# Binding a methyltransferase across helices and loops

The target, a putative methyltransferase from Actinomycetes, poses a problem of mixed chemistry. Along one helical stretch, the charged Arg13, Glu16 and Glu19 lie beside the more hydrophobic Tyr17, Leu20 and Leu21, while nearby loops offer aromatic rings and backbone groups. A binder must cover the nonpolar surface without stranding the polar groups away from water.

Target sequence: MTGDSTRAAYSARAAEYAELLGSIDHAAAPDINRITEWARGISGPVLDVGCGAGQWTQLLTDLGCEAEGIDPVPEFIDIAQDTHPDITFWVGRAEDLGVPDGSLGGVLAWYSLIHTDPSLISDALTEFARCVRPGGRLALGFFTGPSLEPFDHAITTAWFWPVEQLQRKVEEAGFTVTDTGTRTDPGTRPHGAILATL

The starting design, an 82-residue minibinder: MTVEDLLSKEKIKEIAKEMLKQIEEQYKDKKKNPLHLRDEETNIRFFARFHRETKILTLFMWNANGSPYDAEMKEYKKEELQ

Co-folded model of the target and the binder:
Amino acid sequence: MTGDSTRAAYSARAAEYAELLGSIDHAAAPDINRITEWARGISGPVLDVGCGAGQWTQLLTDLGCEAEGIDPVPEFIDIAQDTHPDITFWVGRAEDLGVPDGSLGGVLAWYSLIHTDPSLISDALTEFARCVRPGGRLALGFFTGPSLEPFDHAITTAWFWPVEQLQRKVEEAGFTVTDTGTRTDPGTRPHGAILATL
Amino acid sequence: MTVEDLLSKEKIKEIAKEMLKQIEEQYKDKKKNPLHLRDEETNIRFFARFHRETKILTLFMWNANGSPYDAEMKEYKKEELQ
Repeated sequence: MTGDSTRAAYSARAAEYAELLGSIDHAAAPDINRITEWARGISGPVLDVGCGAGQWTQLLTDLGCEAEGIDPVPEFIDIAQDTHPDITFWVGRAEDLGVPDGSLGGVLAWYSLIHTDPSLISDALTEFARCVRPGGRLALGFFTGPSLEPFDHAITTAWFWPVEQLQRKVEEAGFTVTDTGTRTDPGTRPHGAILATL
Repeated sequence: MTVEDLLSKEKIKEIAKEMLKQIEEQYKDKKKNPLHLRDEETNIRFFARFHRETKILTLFMWNANGSPYDAEMKEYKKEELQ
């Protein structure tokens, strides 16, 4: 159970990863800028999928979005609720968000699918497309590279995605891709971003 | 490419020693645990937490322009850092 083993690995180190990921000060300025611009003018609720300790959910709220967060790791949700008591968070999976069809103005999934086996990525993307209203938005952050292949991430196996291959999966789910980007800095794995509308 | 491609294991360990020293200077004040610092020459951020029960320092490392999702992790026993 890849999803269960990933959840267990994060649960085992939840306090450390919540401290690492949960401070917006640790985020890269280009990512903050991209998410900020993506969020501008979104109409309707925005769901931060794979929200962790809630740092992006709080950023979206500060920008004026009607934002909530969901994560499969219960320890992250406990921390997010304690840290951001005025924001709604719940435990759940990307493949079954538990919201009505077309009820969301946007989905942010920032490094949330990096551990998902490529053969299963469409389950999450199809659920995002179901939940987002026509004209609603998607933002994905991920590791990119020239080939679709696994690597040893500090927590558990993660995947490099060629932008073009992940873009095709996003489009097959029903989205129109509106922007893509990559970034590589010394000492990093390449970062990828895909922005899309339904 | 990873942080270990930019900084030797010996240099990373030296940074870990210094961070543990700073964490322990405030042994009654938990505000220095966890601790972060940035190496200006490489733009690598270091984020360390000392687990007092196990005497293990956990060190995360990533480029400040990259992403903390890419952070590499090292663990050191306190005795390795003396």

All structures and binding effects here are computed, not measured. Each trial edits the running best, initially the starting design, and its edits are discarded unless they improve on it.

## The sheet against the helix

Trial 1 makes F60V/E75M, and the binder is predicted to be far looser than the running best. The binder's Phe60, on its third strand, lies against the target's Glu16, Tyr17 and Leu20, while Glu75, on its fourth, forms a salt bridge with the target's Arg13. The variant has no reliable pose to inspect. Losing the broad ring, the charge pair or both could be responsible.

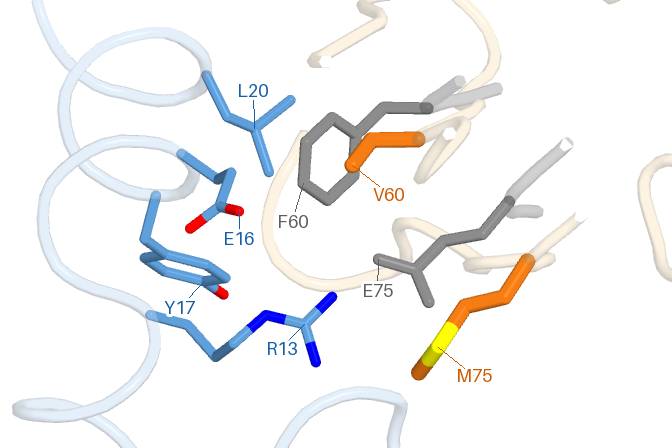
F60V/E75M near the target's Arg13, Glu16, Tyr17 and Leu20, with old side chains gray, new ones orange and target residues blue. Throughout, dashed lines are the polar contacts of just the one model drawn; the text follows the consensus of the predictions, so the two can differ.

If we introduce I44V/T58V in trial 2, we see looser predicted binding. The binder's Thr58 hydrogen-bonds to the target's Glu16, whereas valine, similar in shape but without a hydroxyl, only grazes Glu16 and Arg13. Position 44 loses its faint touch on the target's Pro186, and a few other contacts lapse. The missing hydrogen bond is a plausible cause, though neither edit is tested alone.

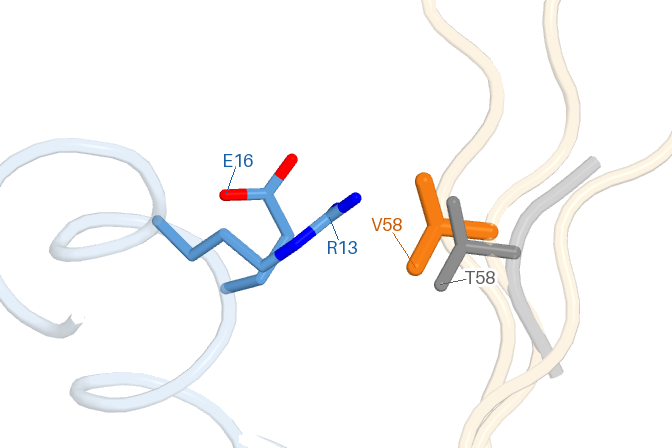
T58V beside the target's Arg13 and Glu16.

## The N-terminus and the second strand

The M1Q/F47L variant of trial 3 is predicted to associate more readily than the running best. The binder's Met1 rests on the target's Pro186 and Gly187 and pairs its backbone with Thr188; Gln1 extends that pairing to Arg189. Leu47 keeps the phenylalanine's contacts with the target's Glu19 and Leu20 but lets go of His26, and the binder's Pro68 gains the target's Ala27. Either edit could supply the gain, and both are carried forward.

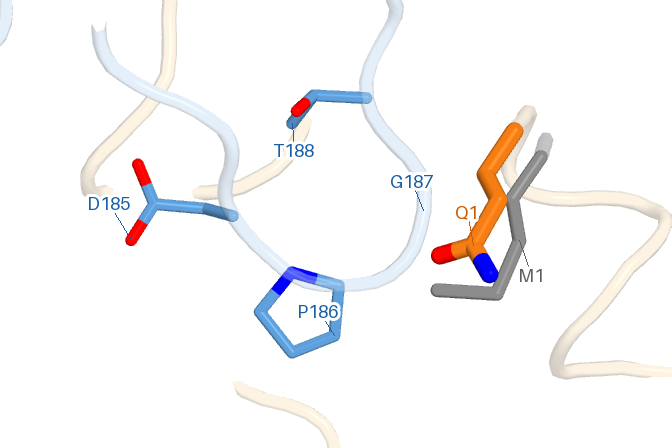
M1Q beside the target's Asp185, Pro186, Gly187 and Thr188.

Given R49I in trial 4, the binder is expected to bind better. Its Arg49 forms a salt bridge with the target's Glu19, while isoleucine gives this up and lies against both Glu16 and Glu19. An exposed salt bridge often earns little, because water already satisfies both charges. A compact, strand-friendly side chain against the glutamates' carbon stems may be worth more. R49I joins the running best.

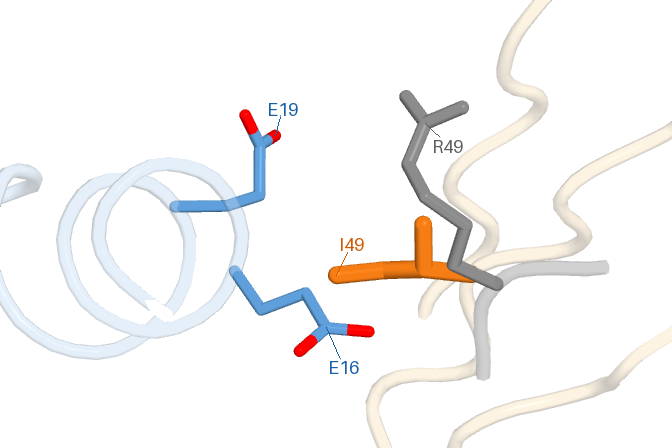
R49I with the target's Glu16 and Glu19.

## The rim of the interface

With R38E, trial 5 is predicted to be on par with the running best. Neither arginine nor glutamate holds a lasting contact from this spot on the binder's first strand, which probably explains why reversing the charge matters so little.

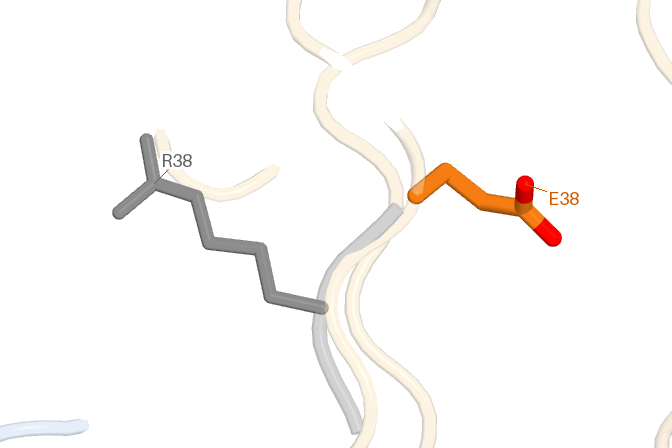
R38E, with the old binder laid onto the new pose and no target residue close enough to draw.

Introducing A64I in trial 6 leaves predicted binding steady. The binder's loop residue Ala64 only brushes the target's Ala28, and isoleucine does the same, so the added carbon apparently finds nothing to cover.

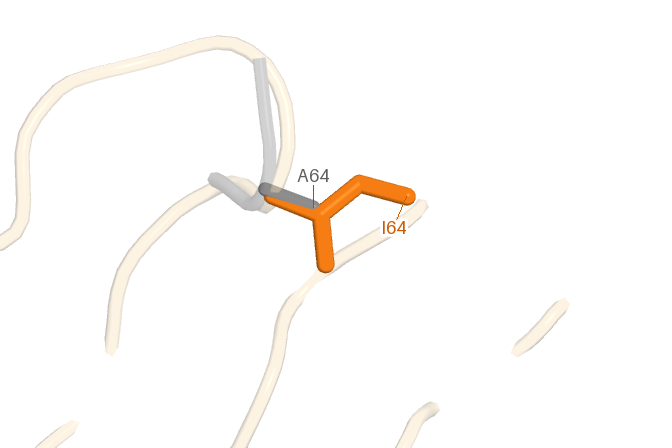
A64I, with no target residue near enough to show.

The H36F variant of trial 7 is modelled as associating about as readily as the running best. His36, on the binder's first strand, hydrogen-bonds to the target's His26. Phenylalanine replaces that bond with packing on the same residue, seemingly an even exchange.

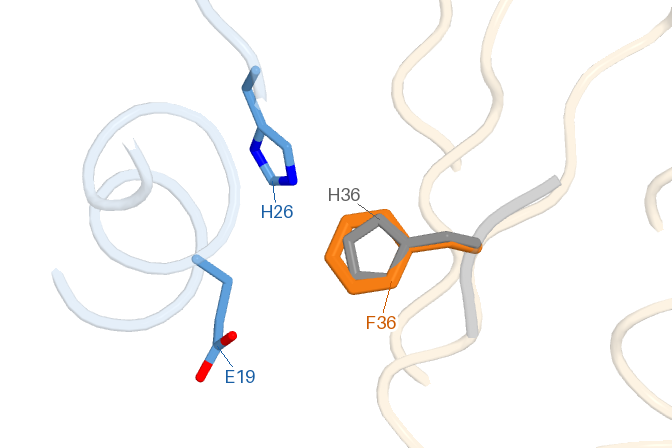
H36F near the target's Glu19 and His26.

Given H36Y in trial 8, the binder is expected to bind much as before. Tyrosine also leans on the target's His26, and its hydroxyl does not restore the histidine's hydrogen bond. Neither larger ring offers a clear advantage.

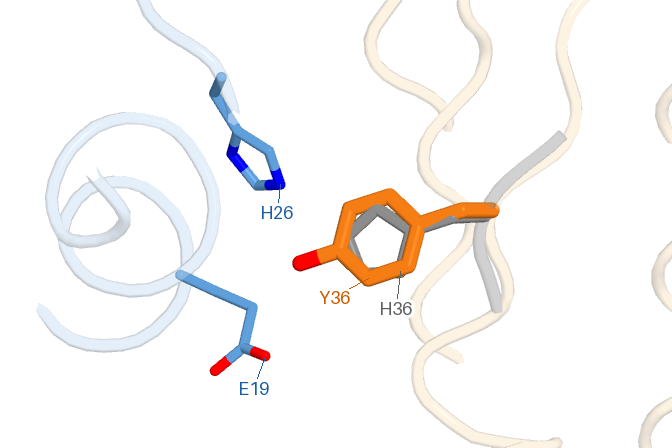
H36Y near the target's Glu19 and His26.

## The binder's N-terminal loop and sheet face

Trial 9 makes V3L/L47I, with predicted binding level with the running best. The binder's Leu3 sits more fully on the target's Gly187 than valine does, but Gln1 loses its contacts with Pro186 and Gly187. Ile47 covers the target's Glu19 and Leu20 just as leucine does. Contacts seem to be redistributed with little net gain.

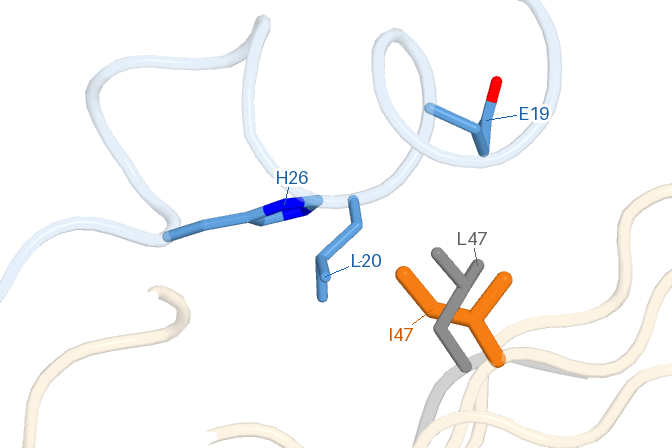
L47I with the target's Glu19, Leu20 and His26.

If we introduce W62S in trial 10, predicted binding becomes far looser. Trp62, on the binder's third strand, covers the target's Leu20 and His26 and hydrogen-bonds to the His26 backbone. Serine keeps no stable contact, and the binder's Arg45 and Asn65 also lose hydrogen bonds to the target's Asp25 and Arg183, although Arg45 finds the His26 backbone. This single edit suggests that tryptophan is an anchor, supplying a broad nonpolar face and a hydrogen-bond donor together.

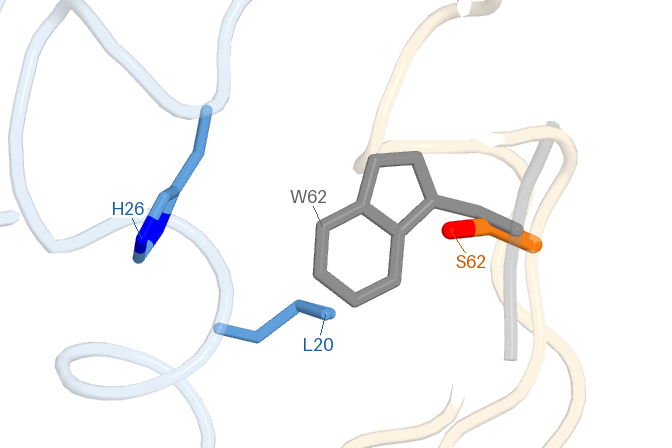
W62S with the target's Leu20 and His26.

The I44L variant of trial 11 is predicted to associate about as readily as the running best. The binder's Ile44 only skims the target's Pro186, and leucine loses even that. Since this contact appears dispensable, suspicion for trial 2 leans toward T58V, although valine and leucine need not behave alike.

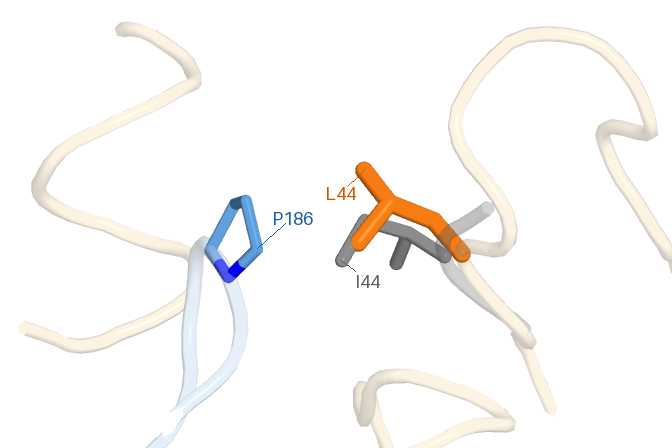
I44L near the target's Pro186.

## The edge facing the target's Asp25 and His26

Given H36K/K74I in trial 12, the binder is expected to bind much as the running best does. Like histidine, its Lys36 hydrogen-bonds to the target's His26, and it adds packing there and a salt bridge with Asp25. Position 74, on the fourth strand, makes no regular contact as lysine or isoleucine. The extra contacts bring no evident benefit.

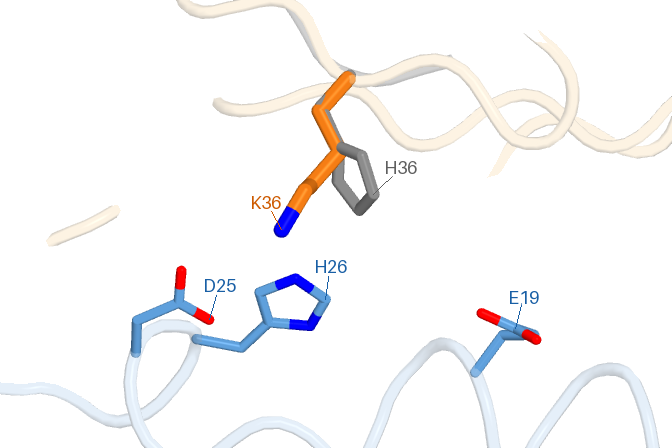
H36K near the target's Glu19, Asp25 and His26.

Trial 13 makes H36K alone, and the binder is predicted to be tighter than the running best. Here Lys36 holds no persistent contact, so the histidine's bond to the target's His26 is simply lost, while the binder's Leu35 replaces Pro34 against the target's Glu19. These contacts do not explain the gain. Lysine may suit the acidic surroundings, and K74I may have offset that in trial 12, but both ideas are tentative. H36K is carried forward.

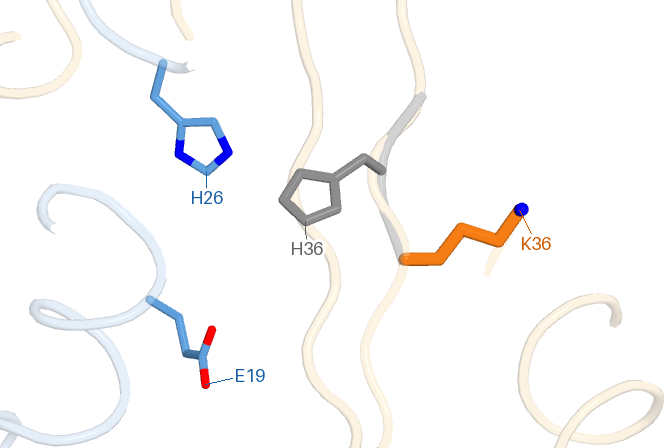
H36K with the target's Glu19 and His26.

## The binder's loops and their flanking strands

Introducing S67Y in trial 14 gives looser predicted binding. Ser67, in the loop between the binder's third and fourth strands, sits against the target's Tyr111. Tyrosine keeps that contact and reaches His191, but the binder's Gly66 loses its backbone hydrogen bond to the target's Arg183, and Asn65 leaves Asp185. The large ring probably pushes the loop out of position.

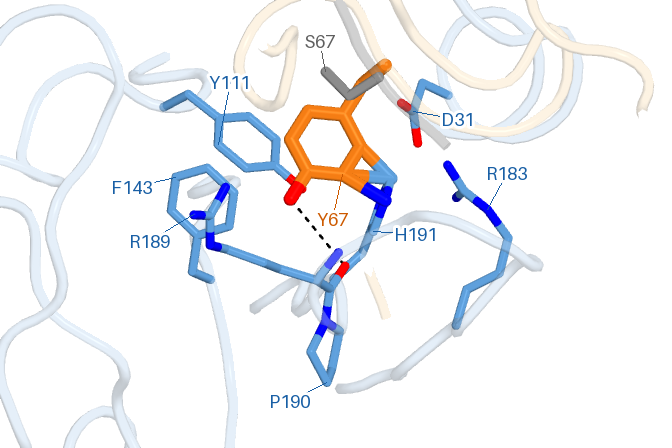
S67Y among the target's Asp31, Tyr111, Phe143, Arg183, Arg189, Pro190 and His191.

The P34Q variant of trial 15 is modelled as associating about as readily as the running best. The binder's loop residue Pro34 has no firm contact, whereas glutamine hydrogen-bonds to the target's Glu19. Leu35 loses its hold on that same glutamate, so the changes may cancel.

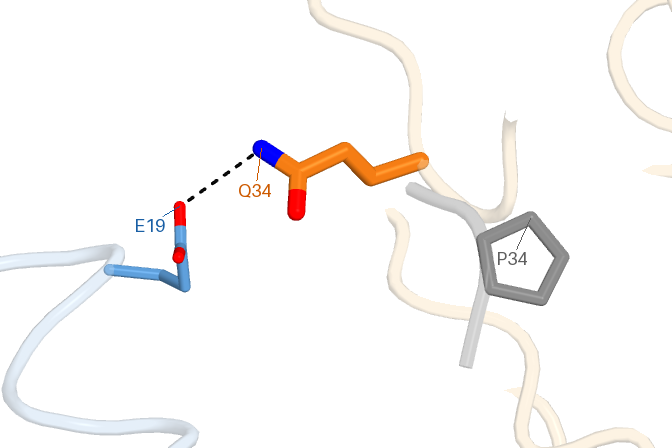
P34Q beside the target's Glu19.

Given R38E again in trial 16, now alongside Lys36, the binder is expected to bind about the same. Position 38 still makes no lasting contact. The binder's Lys36 reaches the target's Asp25 and His26, as it also does in trial 14, so those contacts seem a poor guide to the outcome.

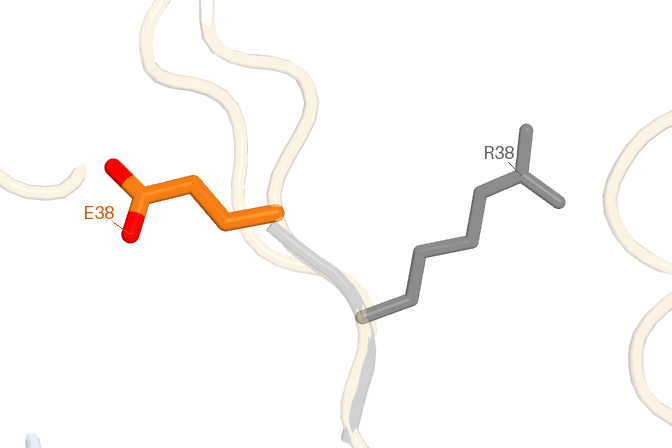
R38E, with no target residue within drawing range.

With M73A, trial 17 is predicted to be looser than the running best. Met73, on the binder's fourth strand, lies against the target's Arg13 and Ala154, and alanine scarcely reaches either. Methionine's long, flexible side chain probably fills a gap that a methyl group leaves open.

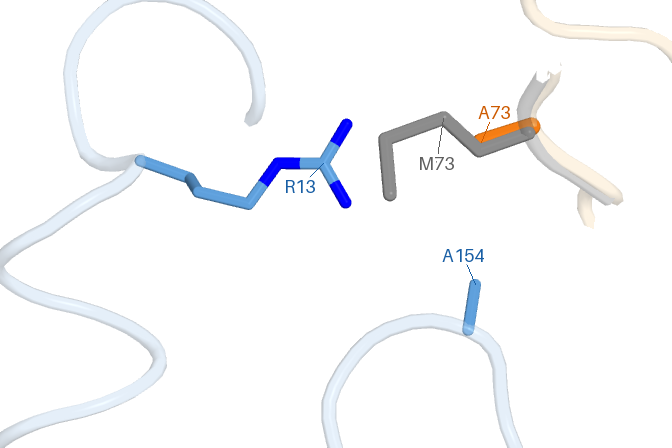
M73A with the target's Arg13 and Ala154.

If we introduce S67M in trial 18, we see looser predicted binding. Methionine adds the target's Phe143 and His191 to serine's contact with Tyr111. However, the binder's Gly66 again loses its bond to the target's Arg183, Trp62 loses its bond to the His26 backbone, and Pro68 leaves Ala27. A ring and a flexible chain both fare poorly here, which points to size as the problem.

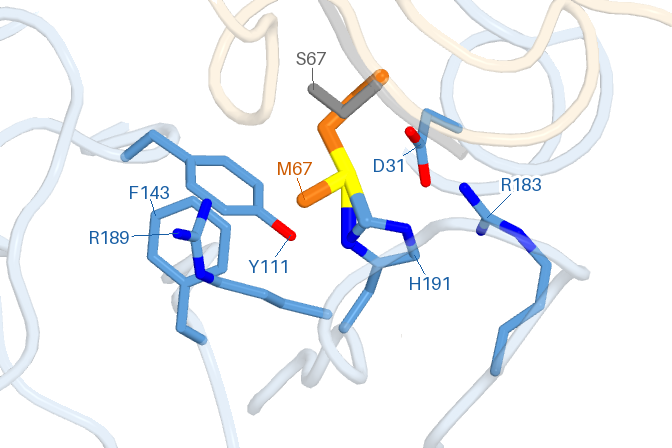
S67M among the target's Asp31, Tyr111, Phe143, Arg183, Arg189 and His191.

## What the target asks of a binder

The best design comes from trial 13. It carries M1Q/H36K/F47L/R49I and is predicted to bind far better than the start, with a confidently modelled interface.

Final sequence: QTVEDLLSKEKIKEIAKEMLKQIEEQYKDKKKNPLKLRDEETNIRFLAIFHRETKILTLFMWNANGSPYDAEMKEYKKEELQ

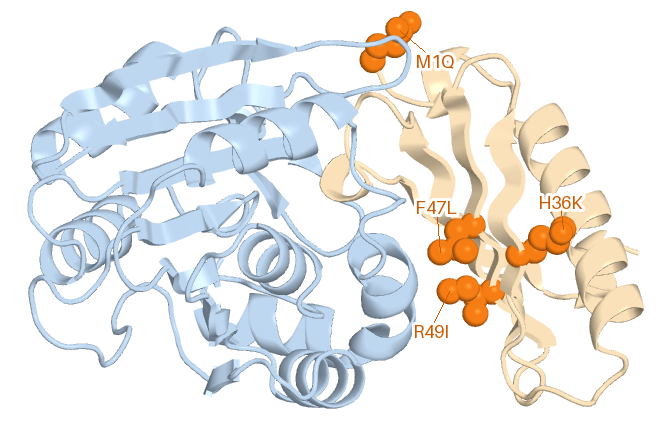
The final complex, with the target pale blue, the binder pale orange and side chains that differ from the start as orange spheres.

The predictions favor large hydrophobic side chains on the binder's sheet, most clearly Trp62 over the target's Leu20 and His26, and Met73 against Arg13 and Ala154. Phe60, Thr58 with its hydroxyl and Glu75 with its charge also look worth keeping, though each is changed only in a pair. Facing the target's Glu16 and Glu19, isoleucine is preferred to arginine at binder position 49, and either leucine or isoleucine appears to serve at 47. Gln1, adopted together with Leu47, pairs its backbone with the target's Thr188 and Arg189. Lysine is favored at 36, for uncertain reasons.

In the binder's loop, Pro68 covers the target's Leu20 and Leu21, Tyr69 hydrogen-bonds to Gln55 and Trp56, and Asp70 forms a salt bridge with Arg189, though no trial tests these three. The predictions favor a small residue at 67, and the edits tried at 34, 38 and 64 offer little. Above all, they argue against shrinking Trp62 or Met73, and against adding bulk that costs the loop its backbone hydrogen bond to the target's Arg183.